# Mutating a minibinder against a GntR family regulator

The target was a GntR family transcriptional regulator from Chloroflexota.

Target sequence: MNVRASVPVTVTDYVTRSIRERILSGAYLPGAKLDQQMLVEEFGASLIPVRESLRQLEAQGFVRLYPHKGAYVAELSLAEVKEIYFVRELLEESATRLAVPRLSAEDKTRLRQRLKQMEQATASGDYAQLLDLNRDFHFIIYEAGDNRLLVELIRGLWDRSSRYRHLYTYLPDRAPRALREHKRIYSLCISSDAEAAARAVRNNVRQTVRGLVPVLRARLAEKKSFAG

Starting minibinder: SARIERLARRDYRRHLALRNRRMRRVERLIRRNGRLTPIERGIYAQIQRLDRRRRASTSADVKARLAAPESALANILAGFLKERQ

This is the structural model for those sequences.
Amino acid sequence: MNVRASVPVTVTDYVTRSIRERILSGAYLPGAKLDQQMLVEEFGASLIPVRESLRQLEAQGFVRLYPHKGAYVAELSLAEVKEIYFVRELLEESATRLAVPRLSAEDKTRLRQRLKQMEQATASGDYAQLLDLNRDFHFIIYEAGDNRLLVELIRGLWDRSSRYRHLYTYLPDRAPRALREHKRIYSLCISSDAEAAARAVRNNVRQTVRGLVPVLRARLAEKKSFAG
Amino acid sequence: SARIERLARRDYRRHLALRNRRMRRVERLIRRNGRLTPIERGIYAQIQRLDRRRRASTSADVKARLAAPESALANILAGFLKERQ
């Protein structure tokens, strides 16, 4: 069994994961209204955990909360993907360049550990673990640069693109390709080549959007239902 | 935790039903289009891998967590097939 986090810690954790999975599967279509009372009844949960879940999902880009209108499943948008990833390319390239000369021996050990775990998760097809490992690997680098505002901005963009990251992980051939890209980034970090590492991180981000465009176009070809 | 298990069984039934409906659509589109393109074959193979893991599990939570991406990939595959029809 390669699903290690199969048991949620709290009711809120389960509700959040369940709604996210329904959005990803299409049980909840883009643009659909997520009625809070219906969610309360469906999950047998009180309003507080449901509202907490919706706030977490908004932070992850799965849900939009509108004043006076409620919660809606976020729309999928090619334009949004291109805009987010354009900014991510620039910021993460800069953050990598800043970080590489400052990576400690402990940082380099943690990067190697994450890379080895990515290799194992790729071989076993543990895509949920790959999402976490991918994020951890990148943020070990970015946090080493000691520019808190830059890291906070990057984190926000990663959060907003979370639904695209979830989709990307399951695509055929993307996990082995991503593993090769991360091995190259690691090698350049170890050799302290800040400029080459920065370009390799930028390329990793760029290749993600190139892989997503045809998939999103195909996904958007399916009509959404009207919100009830 | 008994409550979470009950919710997981219900989620599994929901995702499995959606996955099965979408796979029936995929199968119909494949019959009309014939050969799969390389990307379509890759997606189909990925669905099959997830299906095998789901069937091998005894945990409703794990089954639900595998059925959801199966359904998502089936929808994507249907979109590719429909675009070239």

All structures and binding effects described here were predicted by computation, and none is an experimental result.

## Helix 1 against target Y14, R22 and S25

L7Q, in binder helix 1, ranked far worse than the starting design. Binder L7 had packed against the aromatic rings of target Y14 and F43, and its backbone had formed a hydrogen bond with Y14. With glutamine, the complex could not be modelled with confidence. A polar amide is probably a poor substitute for leucine against these rings.

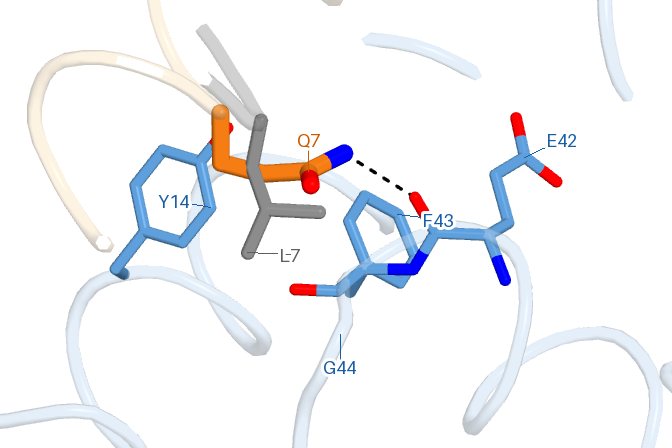
L7Q beside target Y14, E42, F43 and G44, with the old side chain in gray, the new one in orange and target residues in blue. Only one of the repeated predictions is pictured each time, with dashes for its possible hydrogen bonds; the text counts only contacts that most of the models share.

H15Q came out far behind the starting design in the prediction. Binder H15, also in helix 1, had rested against target R22 while hydrogen bonding to target S25. The variant had no reliable binding pose. Glutamine can form hydrogen bonds too, so the result suggested that the shape of the flat imidazole ring mattered.

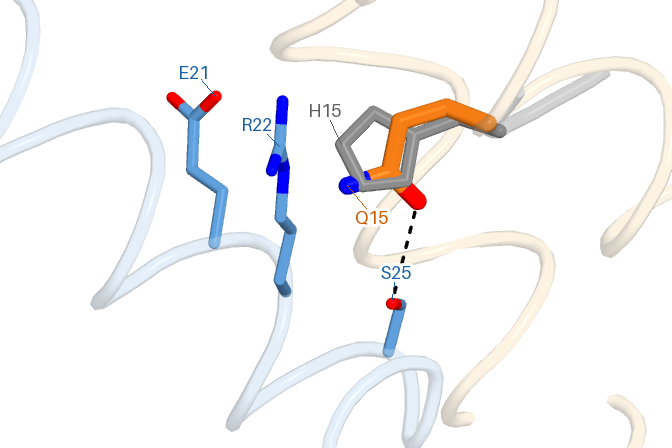
H15Q with target E21, R22 and S25.

D11A was predicted to be highly damaging. In the middle of this stretch of helix 1, binder D11 had hydrogen bonded to target Y14 and S18 and formed a salt bridge with target R22. A methyl group can do neither job, which may be why no dependable pose emerged. The starting design remained the current lead.

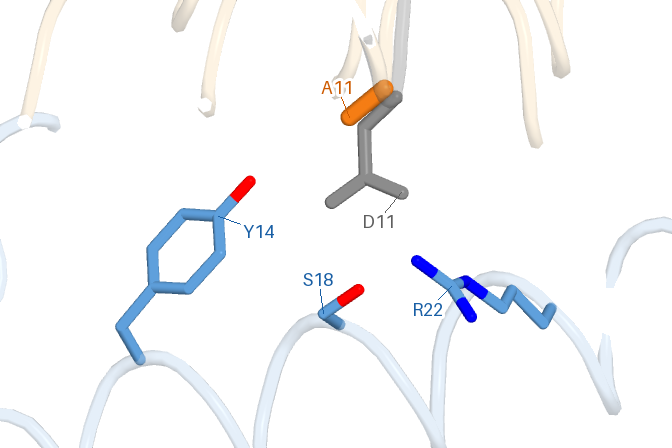
D11A, laid onto the earlier design's pose, with target Y14, S18 and R22.

## Helix 3 and the contact with target E42

S71A, in helix 3, ranked better and became the current lead. Binder S71 had packed against target S25 and hydrogen bonded to its backbone, whereas alanine only grazed that residue. Elsewhere, binder R10 gained a salt bridge with target E42, and binder R22 and N75 came to rest on target F226. Alanine favors helices more than serine does, and it may have let the binder settle a little differently. A modelled hydrogen bond is therefore not always worth keeping.

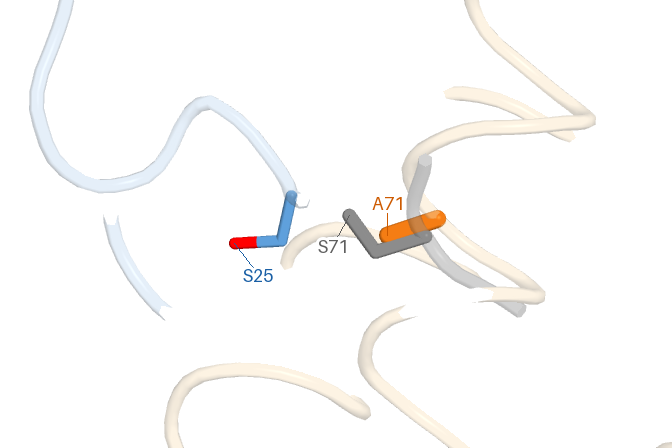
S71A next to target S25.

K82T left the ranking about where it was, and the current lead was retained. Binder K82, near the end of helix 3, had only brushed target A221, E222 and S225, and threonine made no lasting contact. Binder L18 also lost its packing on target S25 and G26, as did binder N75 on target F226. These peripheral contacts seemed to contribute little.

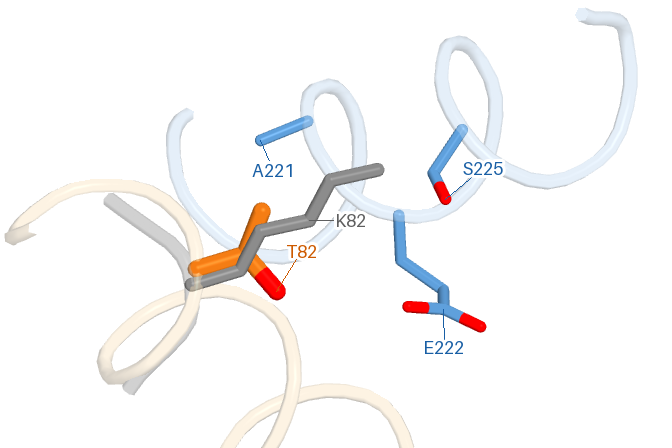
K82T near target A221, E222 and S225.

R10I was predicted to be tolerated, with no real gain over the current lead. In helix 1, binder R10 had formed a salt bridge with target E42 and a hydrogen bond to its backbone. Isoleucine had no persistent contact with the target. Charge pairs exposed to water often give little net benefit, and this one may have been such a case.

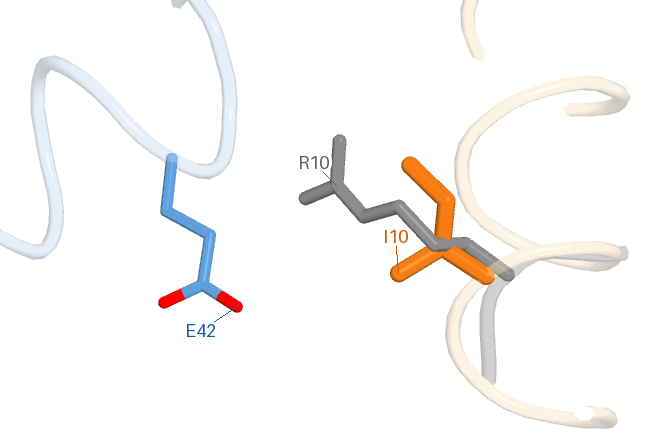
R10I beside target E42.

P69L ranked far worse than the current lead. Binder P69 in helix 3 had packed on Y170 in a target loop, and leucine did so as well, so the local contact did not explain the drop. Further away, binder L18 lost its packing on target G26, binder N75 on target F226, and binder I76 on target R219. Proline's compact ring and constrained backbone may have helped to position the helix.

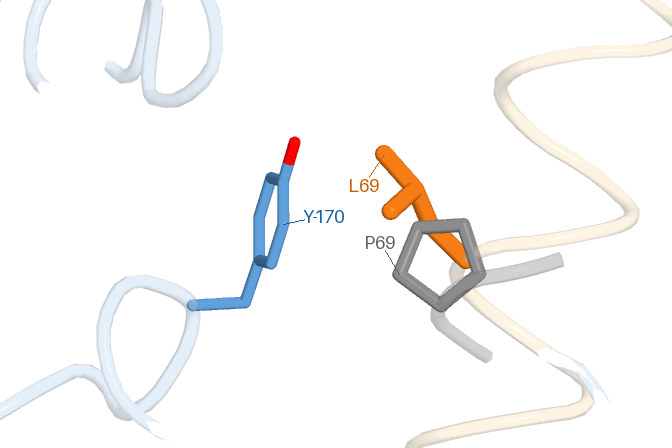
P69L against target Y170.

With I76N, the design fell far behind in the prediction. Binder I76 had extended from helix 3 to pack against target L167, V215 and R219, while asparagine made only glancing contact with V215, A218 and R219. Binder A72 gained packing on target Y170, but binder R14, L18 and R22 lost theirs on target A27, G26 and F226, respectively. The likely cause was the exchange of a branched hydrophobic side chain for a polar one on a largely nonpolar surface.

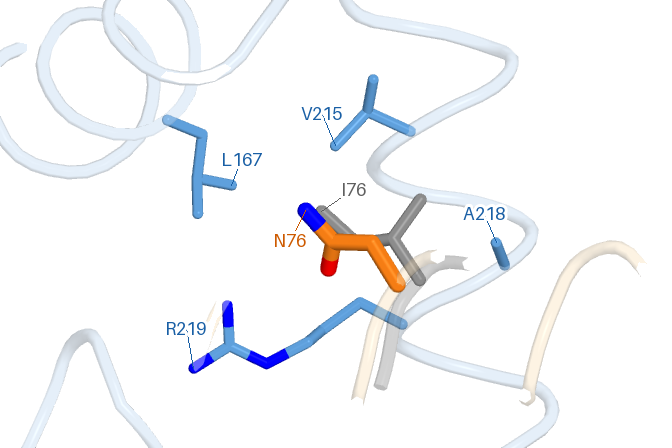
I76N among target L167, V215, A218 and R219.

## Around target Y14, R17 and R22

L7A was predicted to be severely damaging relative to the current lead, which still carried only S71A. The packing of binder L7 on target Y14 and F43 gave way to a complex with no trustworthy pose. Alanine is nonpolar and suits a helix, but it is short. Taken with L7Q, this suggested that the position needed both hydrophobic character and enough bulk to reach the rings.

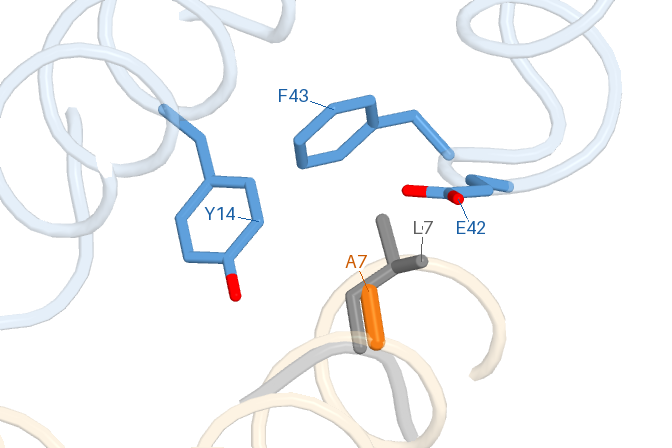
L7A with target Y14, E42 and F43.

R65K ranked far worse, although it preserved the charge. Binder R65 in helix 3 had packed against target R17 despite their both being positive. Lysine kept that arrangement and added a hydrogen bond to the backbone of target S6. Binder R25 and K82 gained contacts with target S225, while binder R22 lost its packing on target F226. These changes did not readily account for so large a drop. One possibility is that arginine's flat guanidinium group can stack against another arginine in a way that lysine's amine cannot.

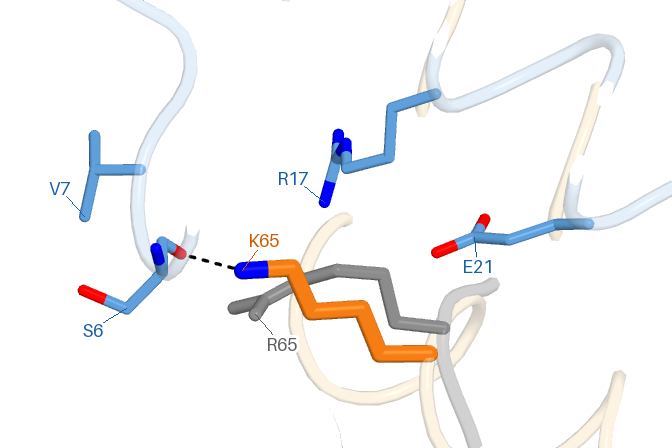
R65K near target S6, V7, R17 and E21.

H15M came out far behind the current lead. Methionine preserved the packing of binder H15 on target R22 but gave up the hydrogen bond to target S25. Binder R14 also lost its packing on target R22 and A27, and binder L18 on target S25, although binder K82 gained a hydrogen bond to target S225. Since neither glutamine nor methionine could stand in, histidine probably served by combining a rigid ring with a well-placed polar atom.

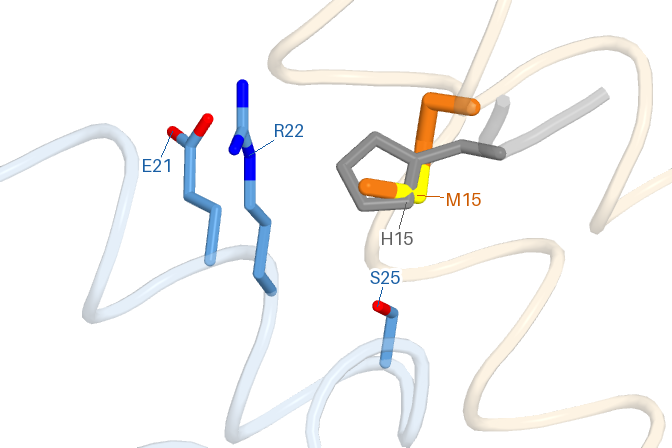
H15M beside target E21, R22 and S25.

R65W ranked worse, though by less than R65K had. Tryptophan removed the like-charge pairing of binder R65 with target R17 and packed on both R17 and target V3. Binder R25 gained a hydrogen bond to target S225 and binder A72 packed on target Y170, while binder L18 and I76 lost their packing on target G26 and L167, respectively. A flat ring may have partly imitated the guanidinium group, but relieving an apparent repulsion did not improve on arginine.

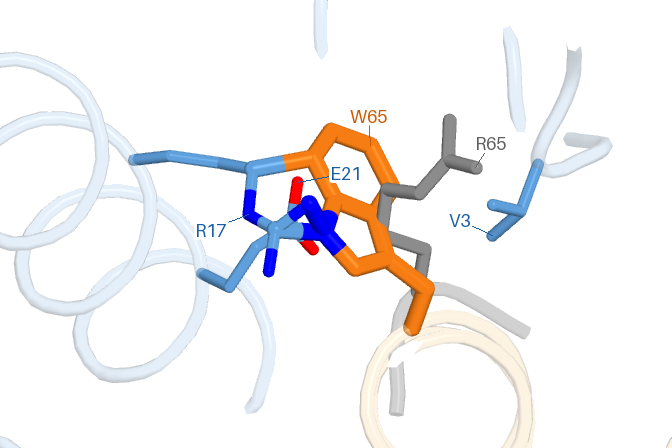
R65W with target V3, R17 and E21.

## Target S25 and its surroundings

A72N was predicted to be advantageous, and S71A+A72N became the current lead. Binder A72 in helix 3 had lightly touched target L24, S25 and R219. Asparagine kept these faint contacts and also reached target L167, while binder L18 lost its packing on target S25 and G26. The larger side chain may have filled the space a little better, but no new hydrogen bond appeared, and the contacts offered no clear explanation for the gain.

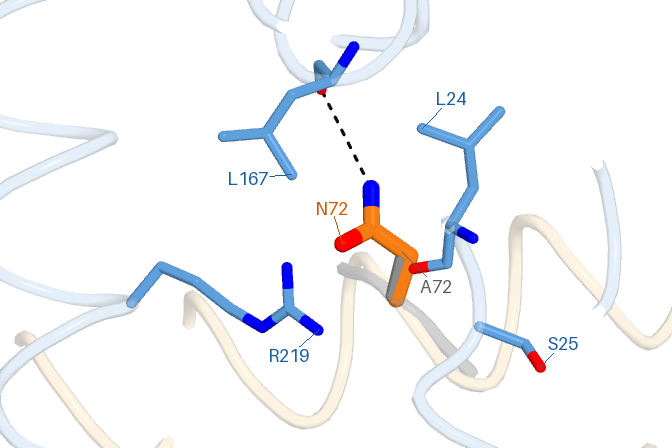
A72N among target L24, S25, L167 and R219.

D11Y ranked far worse than the current lead. There, binder D11 had a hydrogen bond to target S18 and a salt bridge with target R22, whereas the tyrosine variant could not be placed confidently on the target. Tyrosine offers a hydroxyl group, but it is bulky and uncharged. Alongside D11A, the result pointed to a need for a compact, negatively charged side chain.

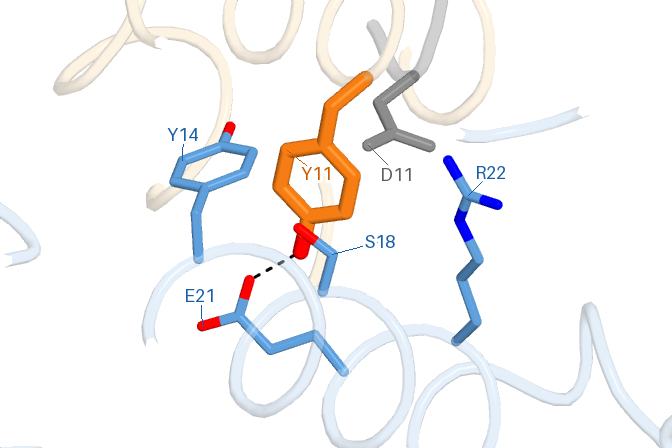
D11Y with target Y14, S18, E21 and R22.

L18I came out about level in the prediction and was not carried forward. In helix 1, isoleucine packed on target A27 just as binder L18 had, and binder H15 and A71 gained packing on target S25. This loop contact apparently accepted either of the two similarly sized hydrophobic side chains.

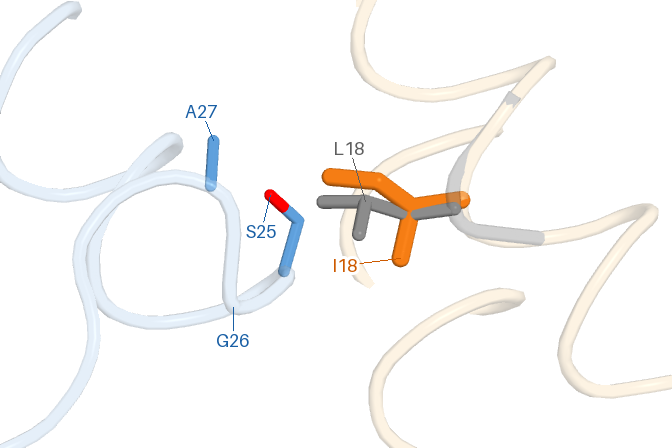
L18I beside target S25, G26 and A27.

## Contacts with target G125, A218 and E222

R53V, in helix 2, was predicted to be damaging. Binder R53 had hydrogen bonded to the backbone of G125 in a target loop. Valine had no stable contact with the target, and binder Q46 lost its packing on target P172. A long hydrogen bond donor was probably needed to span this gap, and valine's weaker preference for helices may have added to the cost.

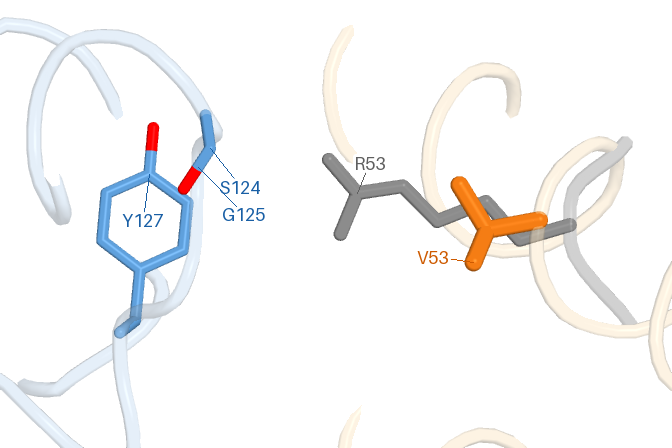
R53V near target S124, G125 and Y127.

F80L ranked about the same as the current lead and was not adopted. Binder F80, toward the end of helix 3, had covered target P214, V215 and A218, while leucine packed only on A218. The extra coverage from the aromatic ring seemed dispensable, at least with another hydrophobic residue in its place.

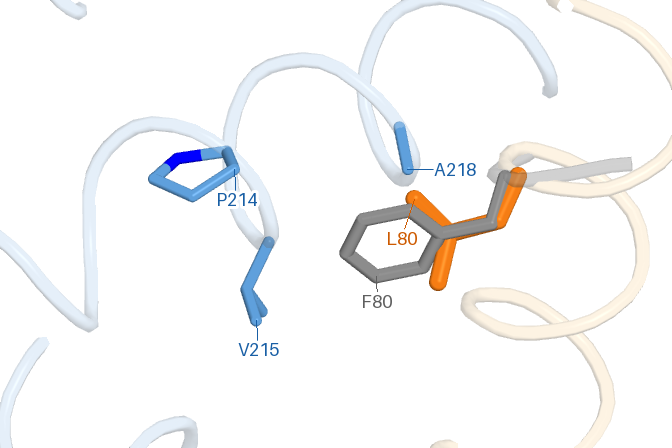
F80L against target P214, V215 and A218.

R22E came out behind in the prediction. Binder R22 in helix 1 had donated a hydrogen bond to the backbone of target S25. Glutamate lost that bond and brought a negative charge close to target E222. Binder H15 and L18 gained packing on target S25, and binder A68 on target E21, but this apparently did not make up for the missing donor and the likely repulsion.

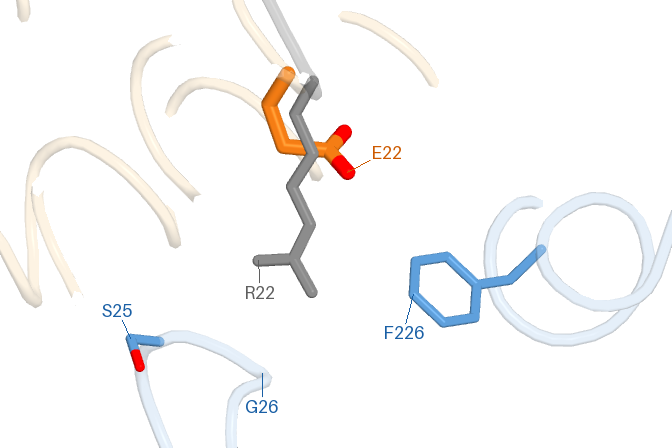
R22E with target S25, G26 and F226.

## What the target wants from a binder

The best design overall was S71A+A72N. It ranked far better than the starting design, and its interface was modelled with confidence.

Final minibinder: SARIERLARRDYRRHLALRNRRMRRVERLIRRNGRLTPIERGIYAQIQRLDRRRRASTSADVKARLAAPEANLANILAGFLKERQ

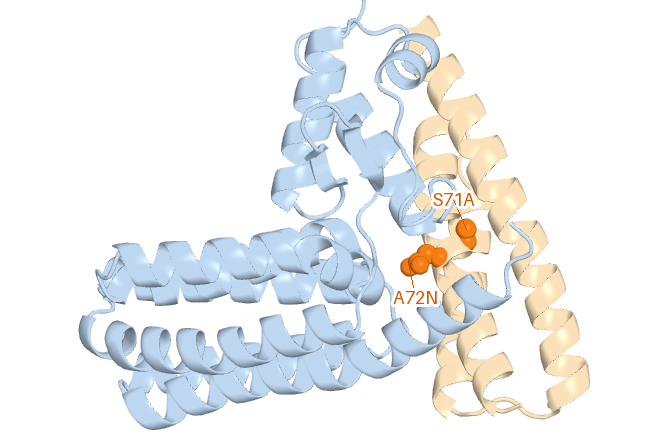
The final complex, with the target in pale blue, the binder in pale orange and the side chains that differ from the start as orange spheres.

In binder helix 1, the predictions favored a sizeable hydrophobic residue at position 7 against target Y14 and F43, aspartate at 11 to engage target S18 and R22, and histidine at 15 to pack on target R22 and hydrogen bond to target S25. Every replacement tried at these positions ranked far worse. Arginine was preferred at binder positions 22 and 53, where it donated hydrogen bonds to the target backbone.

In binder helix 3, the predictions favored arginine at 65 against target R17, proline at 69 against target Y170, and hydrophobic isoleucine at 76 against target V215 and R219. Alanine at 71 and asparagine at 72 each improved the ranking while making only light contact, and asparagine was tested only with A71 present. Binder positions 10, 18, 80 and 82 each tolerated the one substitution tried.

The predictions argued against polar side chains on the hydrophobic patches, against shrinking binder L7 or removing the charge of binder D11, and against glutamate at binder position 22, near target E222. They also cautioned against assuming that a similar side chain would do: lysine kept the charge of binder R65 and leucine kept the contact of binder P69, yet both ranked far worse.